# Side-chain recognition between a minibinder and CheD

A surface that mixes greasy side chains with polar loops poses a double problem for a binder. Hydrocarbon has to be covered by groups of matching shape, while any polar group that is buried gives up water and needs a partner in exchange. The target here, the probable chemoreceptor glutamine deamidase CheD from bacteria, presents such a surface, with methionine, leucine, isoleucine and phenylalanine lying among serines, asparagines and exposed backbone.

The target sequence: MESKILRVGMADAKVTKSPGILTTIGLGSCVGIVLYDPIAKVAGLVHIMLPYSNKISDNSNKLKFADTGIEILIEEMLKEGANPKRLISKLAGGAQMFSSKINSDIMNIGERNVIATKEVLKKLGIPIVAEDTGGNYGRTIEFYSEDGRLLVKTIGHGVKYI

The starting design, a helical minibinder of 63 residues: MSKFLEKFNKKEQKKVLKNHKKYKKGKKAKSIVAQAWALGKIDEISDLAGVAPDKDYEEFLEQ

The predicted pose of the binder on its target:
């Protein structure tokens, strides 16, 4: 049986069941947040770009933000048979793409995205079992719902599974 | 033409420039949402084109 590949865009979320594959590209300061029920083999991916929705008046797309994006992703995974008490997470992204002091407004938005993501997941009791965050390079990821591996491709820095 | 932009084909260049304009508008307006969105779009185009972010990218964004 051929695996179905679902591409998750910026400020977007998708859910799949085994043997589906979730992928997203262009993870600079954005964070790819994978949630996975390893028993039900239900996987979700959200590509968030900002830390918290409650600090922004223009928040019409809730999938932009770590707090509301994770919440929506979980709701969609439960509809597909995931058990919230079994969820684990893998993270990638949150880079600082610029040298220091280019633009203080967004200088450490990648770090802030990672911190917000970890705070939200901790409150929900969802363990982060792997991460490839930070640095100063972009990432592409592929998550395999069949076995729970996360492929991380870093332009100019190779490929690894986490 | 900037060194970063030269790494893309004509279709890609148009998309990068469109989003660079949006980035600059967001910066002038002090909108972190607009800046983050535009940068994310450029990152997607770069990944699809196989163009790594580097010093040329940083210099391009400041123009």
């Amino acid at each position: 049986m051929e695996s179905k590949i679902l591409r998750v865009g910026m400020a977007d979320a998708k859910v799949t069941k085994s043997p589906g594959i979730l992928t997203t590209i262009g993870l600079g300061s954005c964070v790819g947040i994978v949630l996975y029920d390893p028993i039900a083999k239900v996987a979700g991916l959200v590509h968030i770009m900002l830390p918290y929705s409650n600090k922004i008046s223009d928040n019409s797309n809730k999938l932009k933000f770590a707090d509301t994006g994770i919440e929506i992703l979980i709701e969609e995974m439960l509809k597909e048979g995931a058990n919230p008490k079994r969820l684990i997470s893998k993270l990638a992204g949150g880079a600082q793409m610029f040298s220091s002091k280019i633009n203080s407004d967004i200088m450490n938005i990648g770090e802030r995205n990672v911190i917000a993501t970890k705070e939200v997941l901790k409150k929900l009791g969802i363990p982060i079992v792997a991460e490839d965050t930070g640095g100063n390079y972009g990432r592409t990821i592929e998550f395999y719902s069949e076995d729970g591996r996360l492929l991380v491709k870093t332009i100019g820095h190779g490929v690894k599974y986490i | 033409m900037s060194k970063f932009l030269e790494k893309f084909n004509k279709k890609e260049q148009k998309k990068v420039l469109k989003n660079h304009k949006k980035y600059k508008k967001g910066k002038k307006a002090k909108s972190i949402v607009a800046q983050a969105w535009a940068l994310g779009k450029i990152d997607e185009i770069s990944d699809l084109a196989g163009v790594a972010p580097d010093k040329d990218y940083e210099e391009f964004l400041e123009q």

All structures and changes in binding described here come from computation, and none is measured in the laboratory.

At the start, the binder's second helix supplies most of the contacts. Its Ile32, Val33 and Ala36 lie along target Leu50, Ile56 and Ile106, and its Trp37 rests against target Met10, Ala11, Met49 and Lys64. The third helix meets the target loop that runs from Met97 to Ile102. Each step alters the working design, meaning the best design so far, and is judged against it.

1. With I32M, E44D and E62P, predicted binding weakens sharply. In the working design, binder Ile32 lies against target Asp105 and Ile106, binder Glu44 hydrogen-bonds to the backbone of target Met10, and binder Glu62 touches target Ile102. The variant cannot be placed reliably on the target. The shorter aspartate may fall short of the backbone, and proline may disturb the end of the third helix, but the effects cannot be separated. All are discarded.

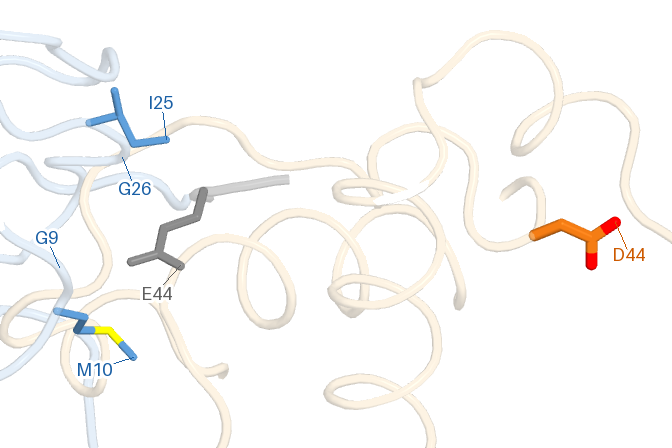
E44D, laid onto the earlier design's pose near target Met10 and Ile25, with the old side chain in gray, the new one in orange and target residues in blue. Throughout, dashed lines are the polar contacts of just the one model drawn; the description keeps to bonds found in a majority of the models.

2. The I32Y and D47R variant seems, by computation, to have far lower affinity than the working design, and is rejected. Binder Asp47, in the second helix, hydrogen-bonds to target Thr140 and the backbone of Gly26. Arginine reverses the charge and needs much more room, while tyrosine adds bulk at binder position 32. Either could crowd the interface, though there is no dependable model of the complex to show it.

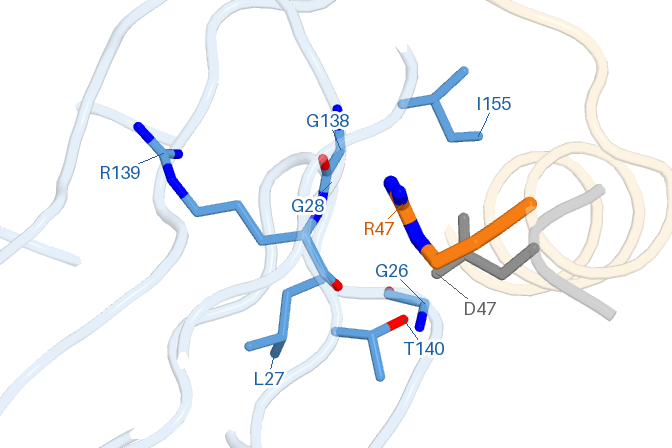
D47R beside target Gly26, Thr140 and Ile155.

3. The mutant carrying A36L, L39V and P53R is expected to bind much less avidly than the working design. The original residues all make nonpolar contacts: binder Ala36 with target Leu50, binder Leu39 with target Phe98, and Pro53, in a binder loop, with target Met97. Resizing two side chains and putting a charge on the third leaves the binding position uncertain and the cause unresolved. None is kept.

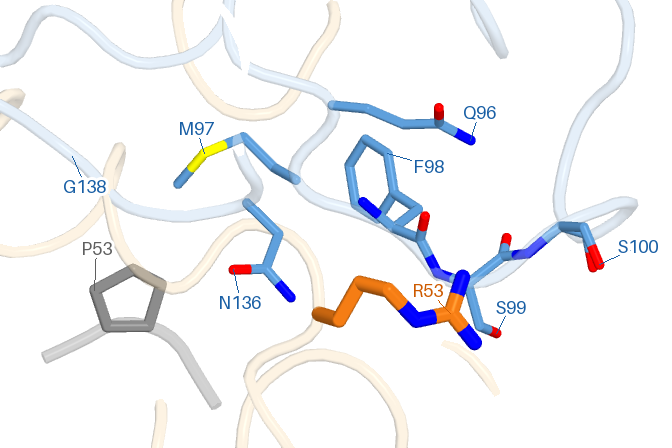
P53R, laid onto the earlier design's pose near target Met97, Phe98 and Asn136.

4. Introducing A36G, D47R and E58S greatly decreases predicted affinity, and these too are dropped. No trustworthy arrangement of the partners emerges. Glycine removes the methyl group facing target Leu50 and tends to loosen a helix. Serine may be too short to replace binder Glu58, which reaches from the third helix to hydrogen-bond with target Ser99. Arginine at binder position 47 again accompanies a large loss, though again in company.

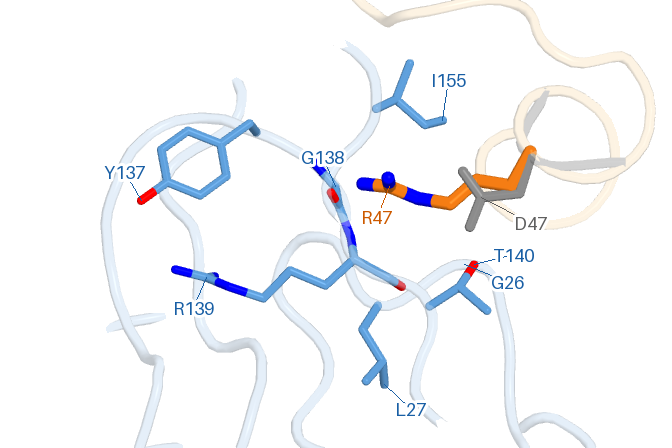
D47R, superimposed on the earlier design's pose near target Gly26, Arg139 and Thr140.

5. Against the working design, Q35M, L39V and D47N together roughly tie on predicted binding and are not adopted. Binder Met35 stays against target Ile106 but lacks glutamine's hydrogen bond to target Asn103. Binder Val39 loses target Phe98 and only grazes Ile106. Binder Asn47 keeps the bond to target Thr140, loses the one to the Gly26 backbone and meets target Ile155. Either the lost contacts matter little or removing the charge offsets them.

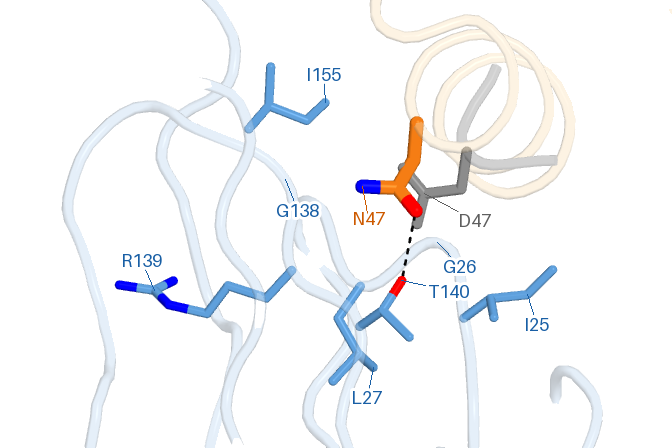
D47N among target Gly26, Thr140 and Ile155.

6. With V33I, D43H and A52R, modelled binding holds about steady. Binder Ile33 retains valine's contacts with target Leu50 and Ile56 and extends to target Asp58 and Lys64. Binder His43 settles on target Met97, which aspartate only skims, and Arg52 in the binder loop hydrogen-bonds to target Asn136. Binder Trp37, however, loses target Lys64. The new contacts bring no net gain, and the starting design stays.

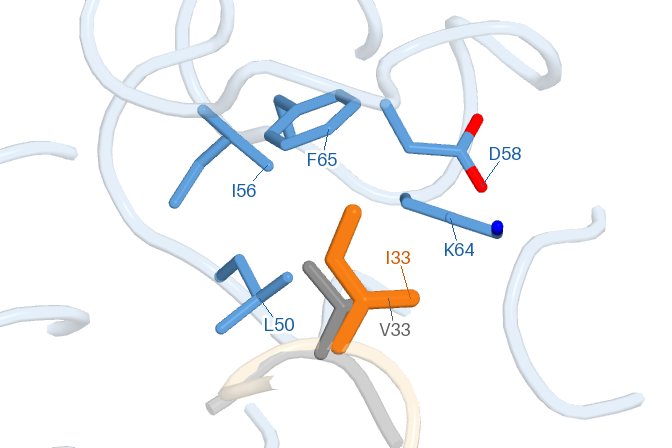
V33I with target Leu50, Ile56, Asp58 and Lys64.

7. The I32L and E62L variant appears to have higher affinity in the prediction, and becomes the working design. Binder Leu32 keeps target Ile106 and trades Asp105 for Leu50 and Ile56. Binder Leu62 has no consistent partner, whereas glutamate touches target Ile102. Leucine branches farther from the backbone than isoleucine, which may suit the hydrophobic patch facing position 32, but neither change is tested alone.

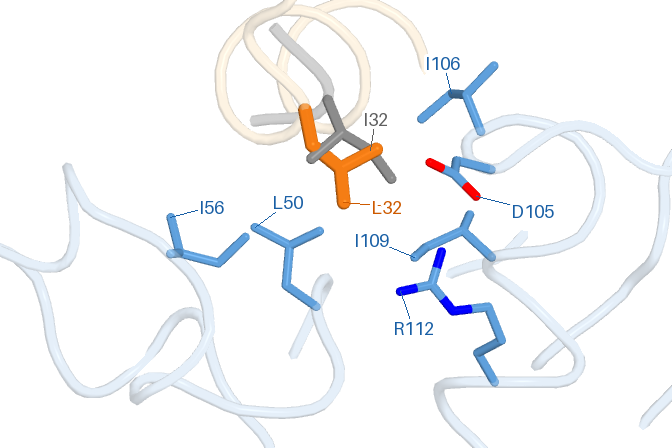
I32L among target Leu50, Ile56, Asp105 and Ile106.

8. The A36V mutant is predicted to bind more avidly than the working design, and the change is carried forward. Alanine at this second-helix position reaches only target Leu50, while valine also meets Met49. Nearby, binder Leu39 shifts from target Ile106 to Phe98. The gain belongs to this single change, and probably arises because the added methyl groups fill spare room beside nonpolar side chains.

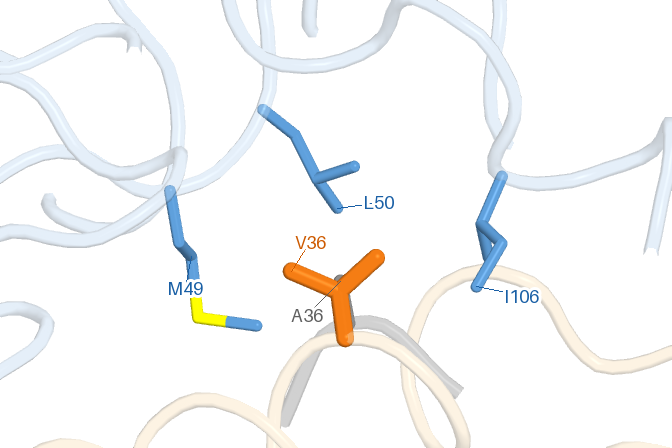
A36V beside target Met49, Leu50 and Ile106.

9. Introducing L48E leaves computed affinity essentially unchanged, so leucine stays. Binder Leu48, late in the second helix, leans on target Ile25, and glutamate does the same. Its methylene groups can plausibly supply that contact while the carboxylate remains in water.

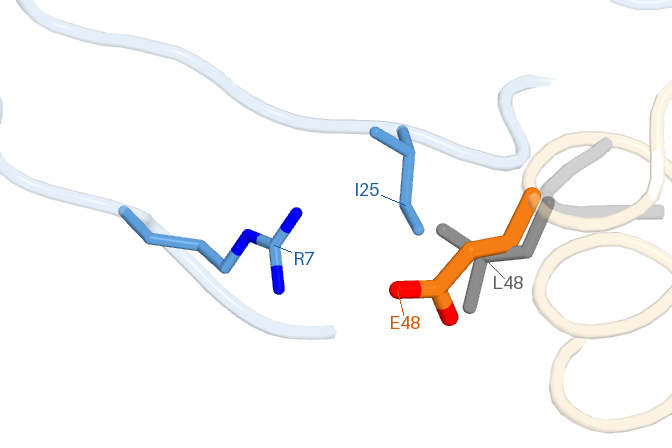
L48E near target Arg7 and Ile25.

10. Against the working design, A52E likely ties on modelled binding. Alanine in this binder loop scarcely reaches target Ile155, and the longer glutamate lies against it. A charged group beside a hydrocarbon may offer little reward for the closer approach. The change is not retained.

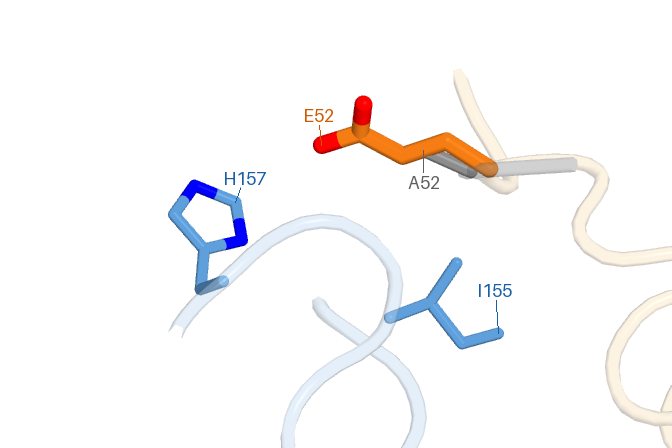
A52E near target Ile155 and His157.

11. With K27Y, G40F and E58S, predicted binding falls steeply, and the working design stands. The variant has no reliable bound position. Beforehand, Lys27 in the binder's first helix touches target Asn103, and binder Gly40 sits just within reach of target Met10, where a phenyl ring may not fit. Binder Glu58 hydrogen-bonds to the side chain of target Ser99 and the backbone of Ser99 and Ser100. Shortening it is a suspect, as in step 4, but is not isolated.

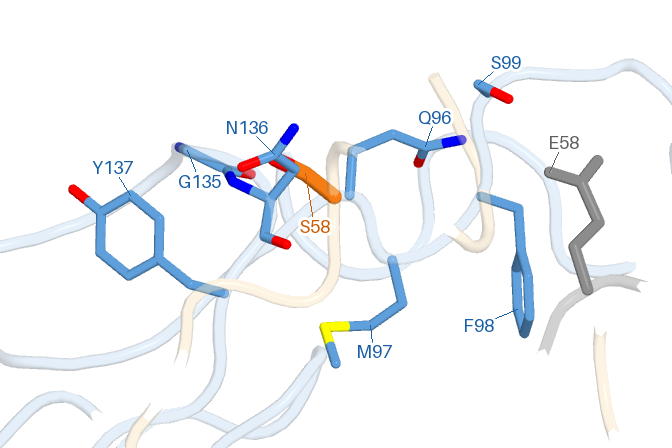
E58S, laid onto the earlier design's pose near target Met97, Phe98 and Ser99.

12. The V36F and E58T variant seemingly has much lower computed affinity than the working design, and is set aside. Binder Phe36 keeps target Leu50 but leaves Met49 for Ile106 and Ile109, and binder Leu32 loses its hold on target Leu50. The ring may be displacing its neighbor. Binder Thr58 still bonds to the backbone of target Ser99, but no longer to its hydroxyl or to Ser100. Either disturbance could account for the loss.

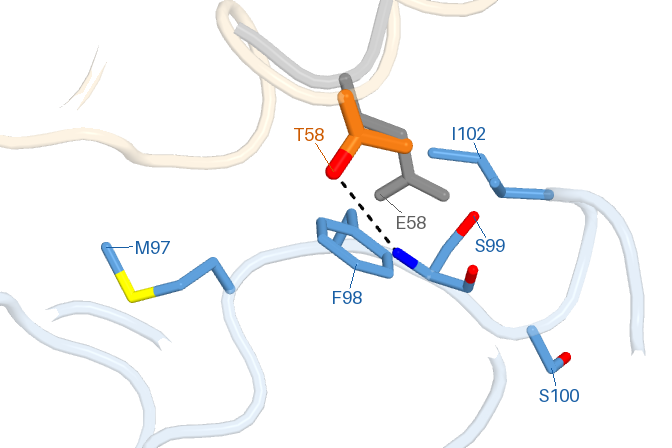
E58T beside target Phe98, Ser99, Ser100 and Ile102.

13. The L61A mutant is expected to bind far less avidly than the working design, and is rejected. Binder Leu61, in the third helix, lies against the ring of target Phe98. Trimming it to a methyl group is enough to leave the complex without a convincing geometry. This suggests that hydrophobic bulk here helps seat the helix on the target loop.

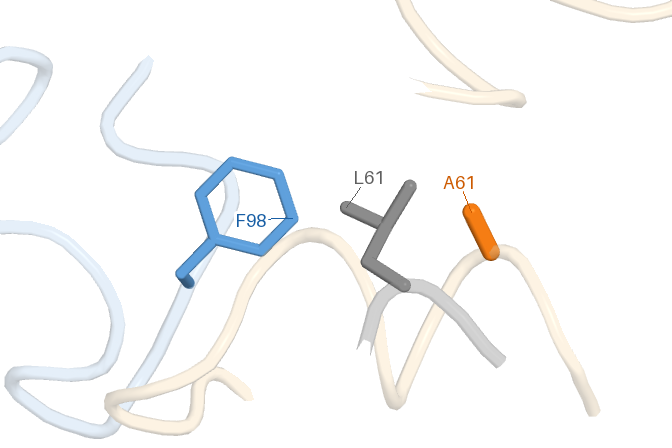
L61A, superimposed on the earlier design's pose beside target Phe98.

14. Introducing D47A increases predicted affinity, and the change joins the working design. The hydrogen bonds to target Gly26 and Thr140 disappear, and alanine only brushes those residues, Ile25 and Ile155. Elsewhere, binder Leu61 gains target Ile102. A reasonable inference is that stripping water from the carboxylate costs more than its bonds repay. Alanine avoids that cost, whereas the asparagine tried earlier is still polar and arginine is both charged and bulky.

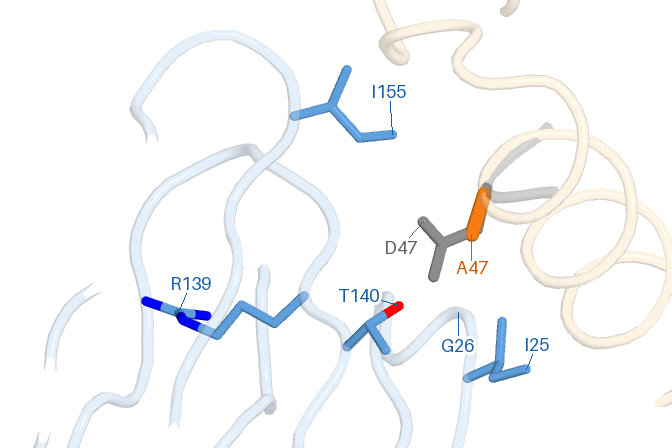
D47A among target Ile25, Gly26, Thr140 and Ile155.

15. Against the updated working design, L48E again likely ties on predicted binding and is left out. Both side chains rest on target Ile25. Removing the neighboring negative charge at binder position 47 thus reveals no preference for glutamate.

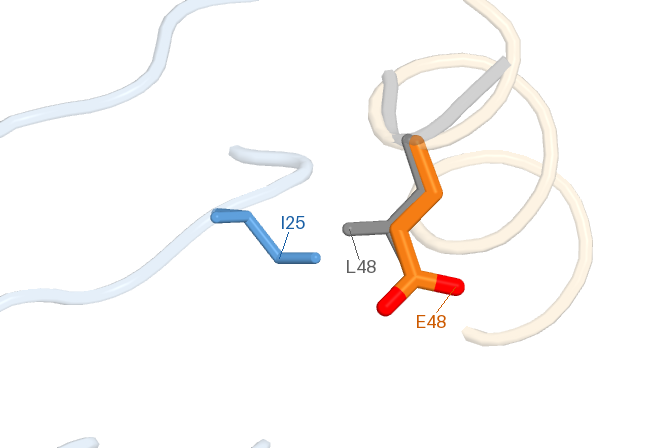
L48E beside target Ile25.

16. With D43A, L48Y and L61A, modelled binding weakens, and none is kept. Binder Ala43 retains only a glancing contact with target Gly26. Binder Tyr48 hardly engages target Ile25, which binder Ala47 now meets instead. Binder Ala61 still touches target Phe98 but loses Ile102. Step 13 makes L61A a likely contributor, although the loss is milder here, perhaps because of Ala47 or the accompanying changes.

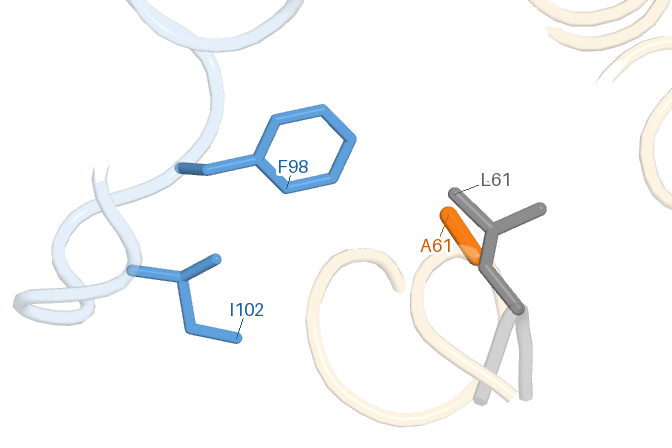
L61A with target Phe98 and Ile102.

17. The K27L, P53T and L61I variant appears, by computation, to have higher affinity than the working design, and replaces it. Binder Leu27 grazes target Asn103 where lysine grazes Ile102, and binder Thr53 takes over proline's contact with target Met97. Binder Ile61 keeps target Phe98 but not Ile102. Target Ile106 gains binder Val36 and loses binder Gln35, while binder Glu58 parts from target Ile102. These contacts do not explain the gain or single out a change.

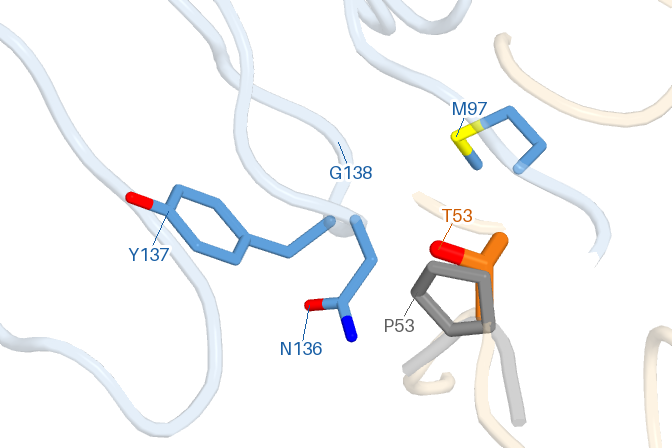
P53T near target Met97, Asn136 and Tyr137.

18. The Y23F and L48E mutant is expected to bind about as well as the working design, and is not adopted. In the binder's first helix, Tyr23 has no lasting target contact, and phenylalanine only skims target Ile102 and Ile106. Binder Glu48 loosens the contact with target Ile25. Binder Gln35 gains a hydrogen bond to target Ser104, and binder Asp43 and Glu44 meet target Gly26 and Ile25 respectively, without evident net benefit.

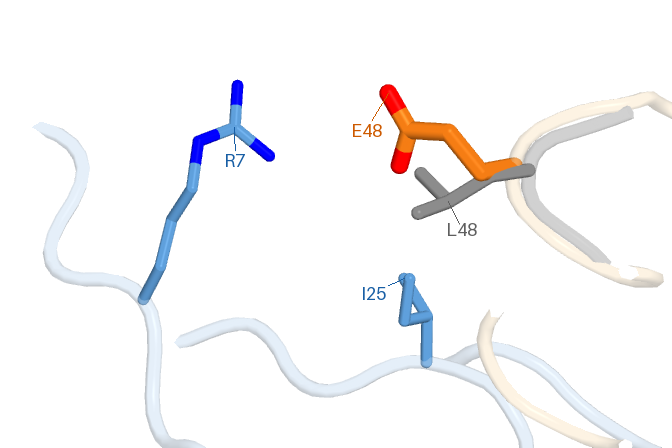
L48E with target Arg7 and Ile25.

The best design overall is the one from step 17. It carries K27L, I32L, A36V, D47A, P53T, L61I and E62L, has a confidently modelled interface, and is predicted to bind far better than the starting design.

Its sequence: MSKFLEKFNKKEQKKVLKNHKKYKKGLKAKSLVAQVWALGKIDEISALAGVATDKDYEEFILQ

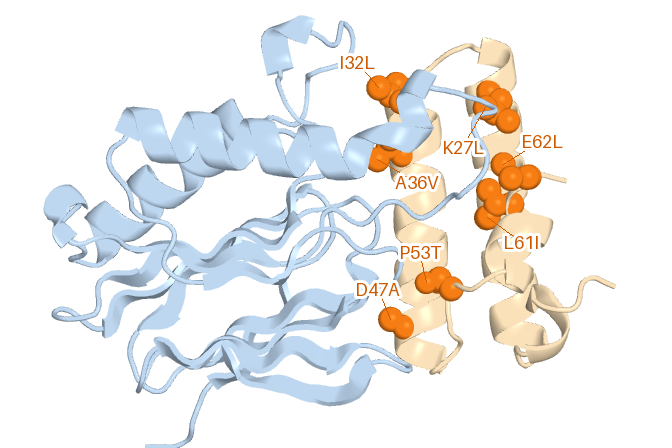
The whole final complex, with the target in pale blue, the binder in pale orange and side chains that differ from the start as orange spheres.

The predictions favor a binder that covers this target's hydrophobic patches with closely sized side chains. On the second helix, binder Leu32, Val33 and Val36 gather around target Leu50, with Val36 also reaching target Met49 and Ile106. Valine improves on alanine at position 36, whereas glycine, leucine and phenylalanine appear there only in combinations that fare badly. Binder Leu39 spans target Phe98 and Ile106, and binder Trp37 and Lys41, neither of them varied, cover target Met10.

At the target loop, the predictions favor a branched hydrocarbon, leucine or isoleucine, at binder position 61 against target Phe98, with binder Thr53 and Tyr57 alongside on target Met97. They also favor keeping the reach of binder Glu58 toward target Ser99 and Ser100, although every shortening of it comes with other changes. Binder position 47 does best small and uncharged, even at the price of hydrogen bonds, while positions 48 and 52 accept glutamate without benefit. The clearest thing to avoid is alanine at binder position 61, followed less certainly by arginine at 47, a large side chain at 36 and a short one at 58.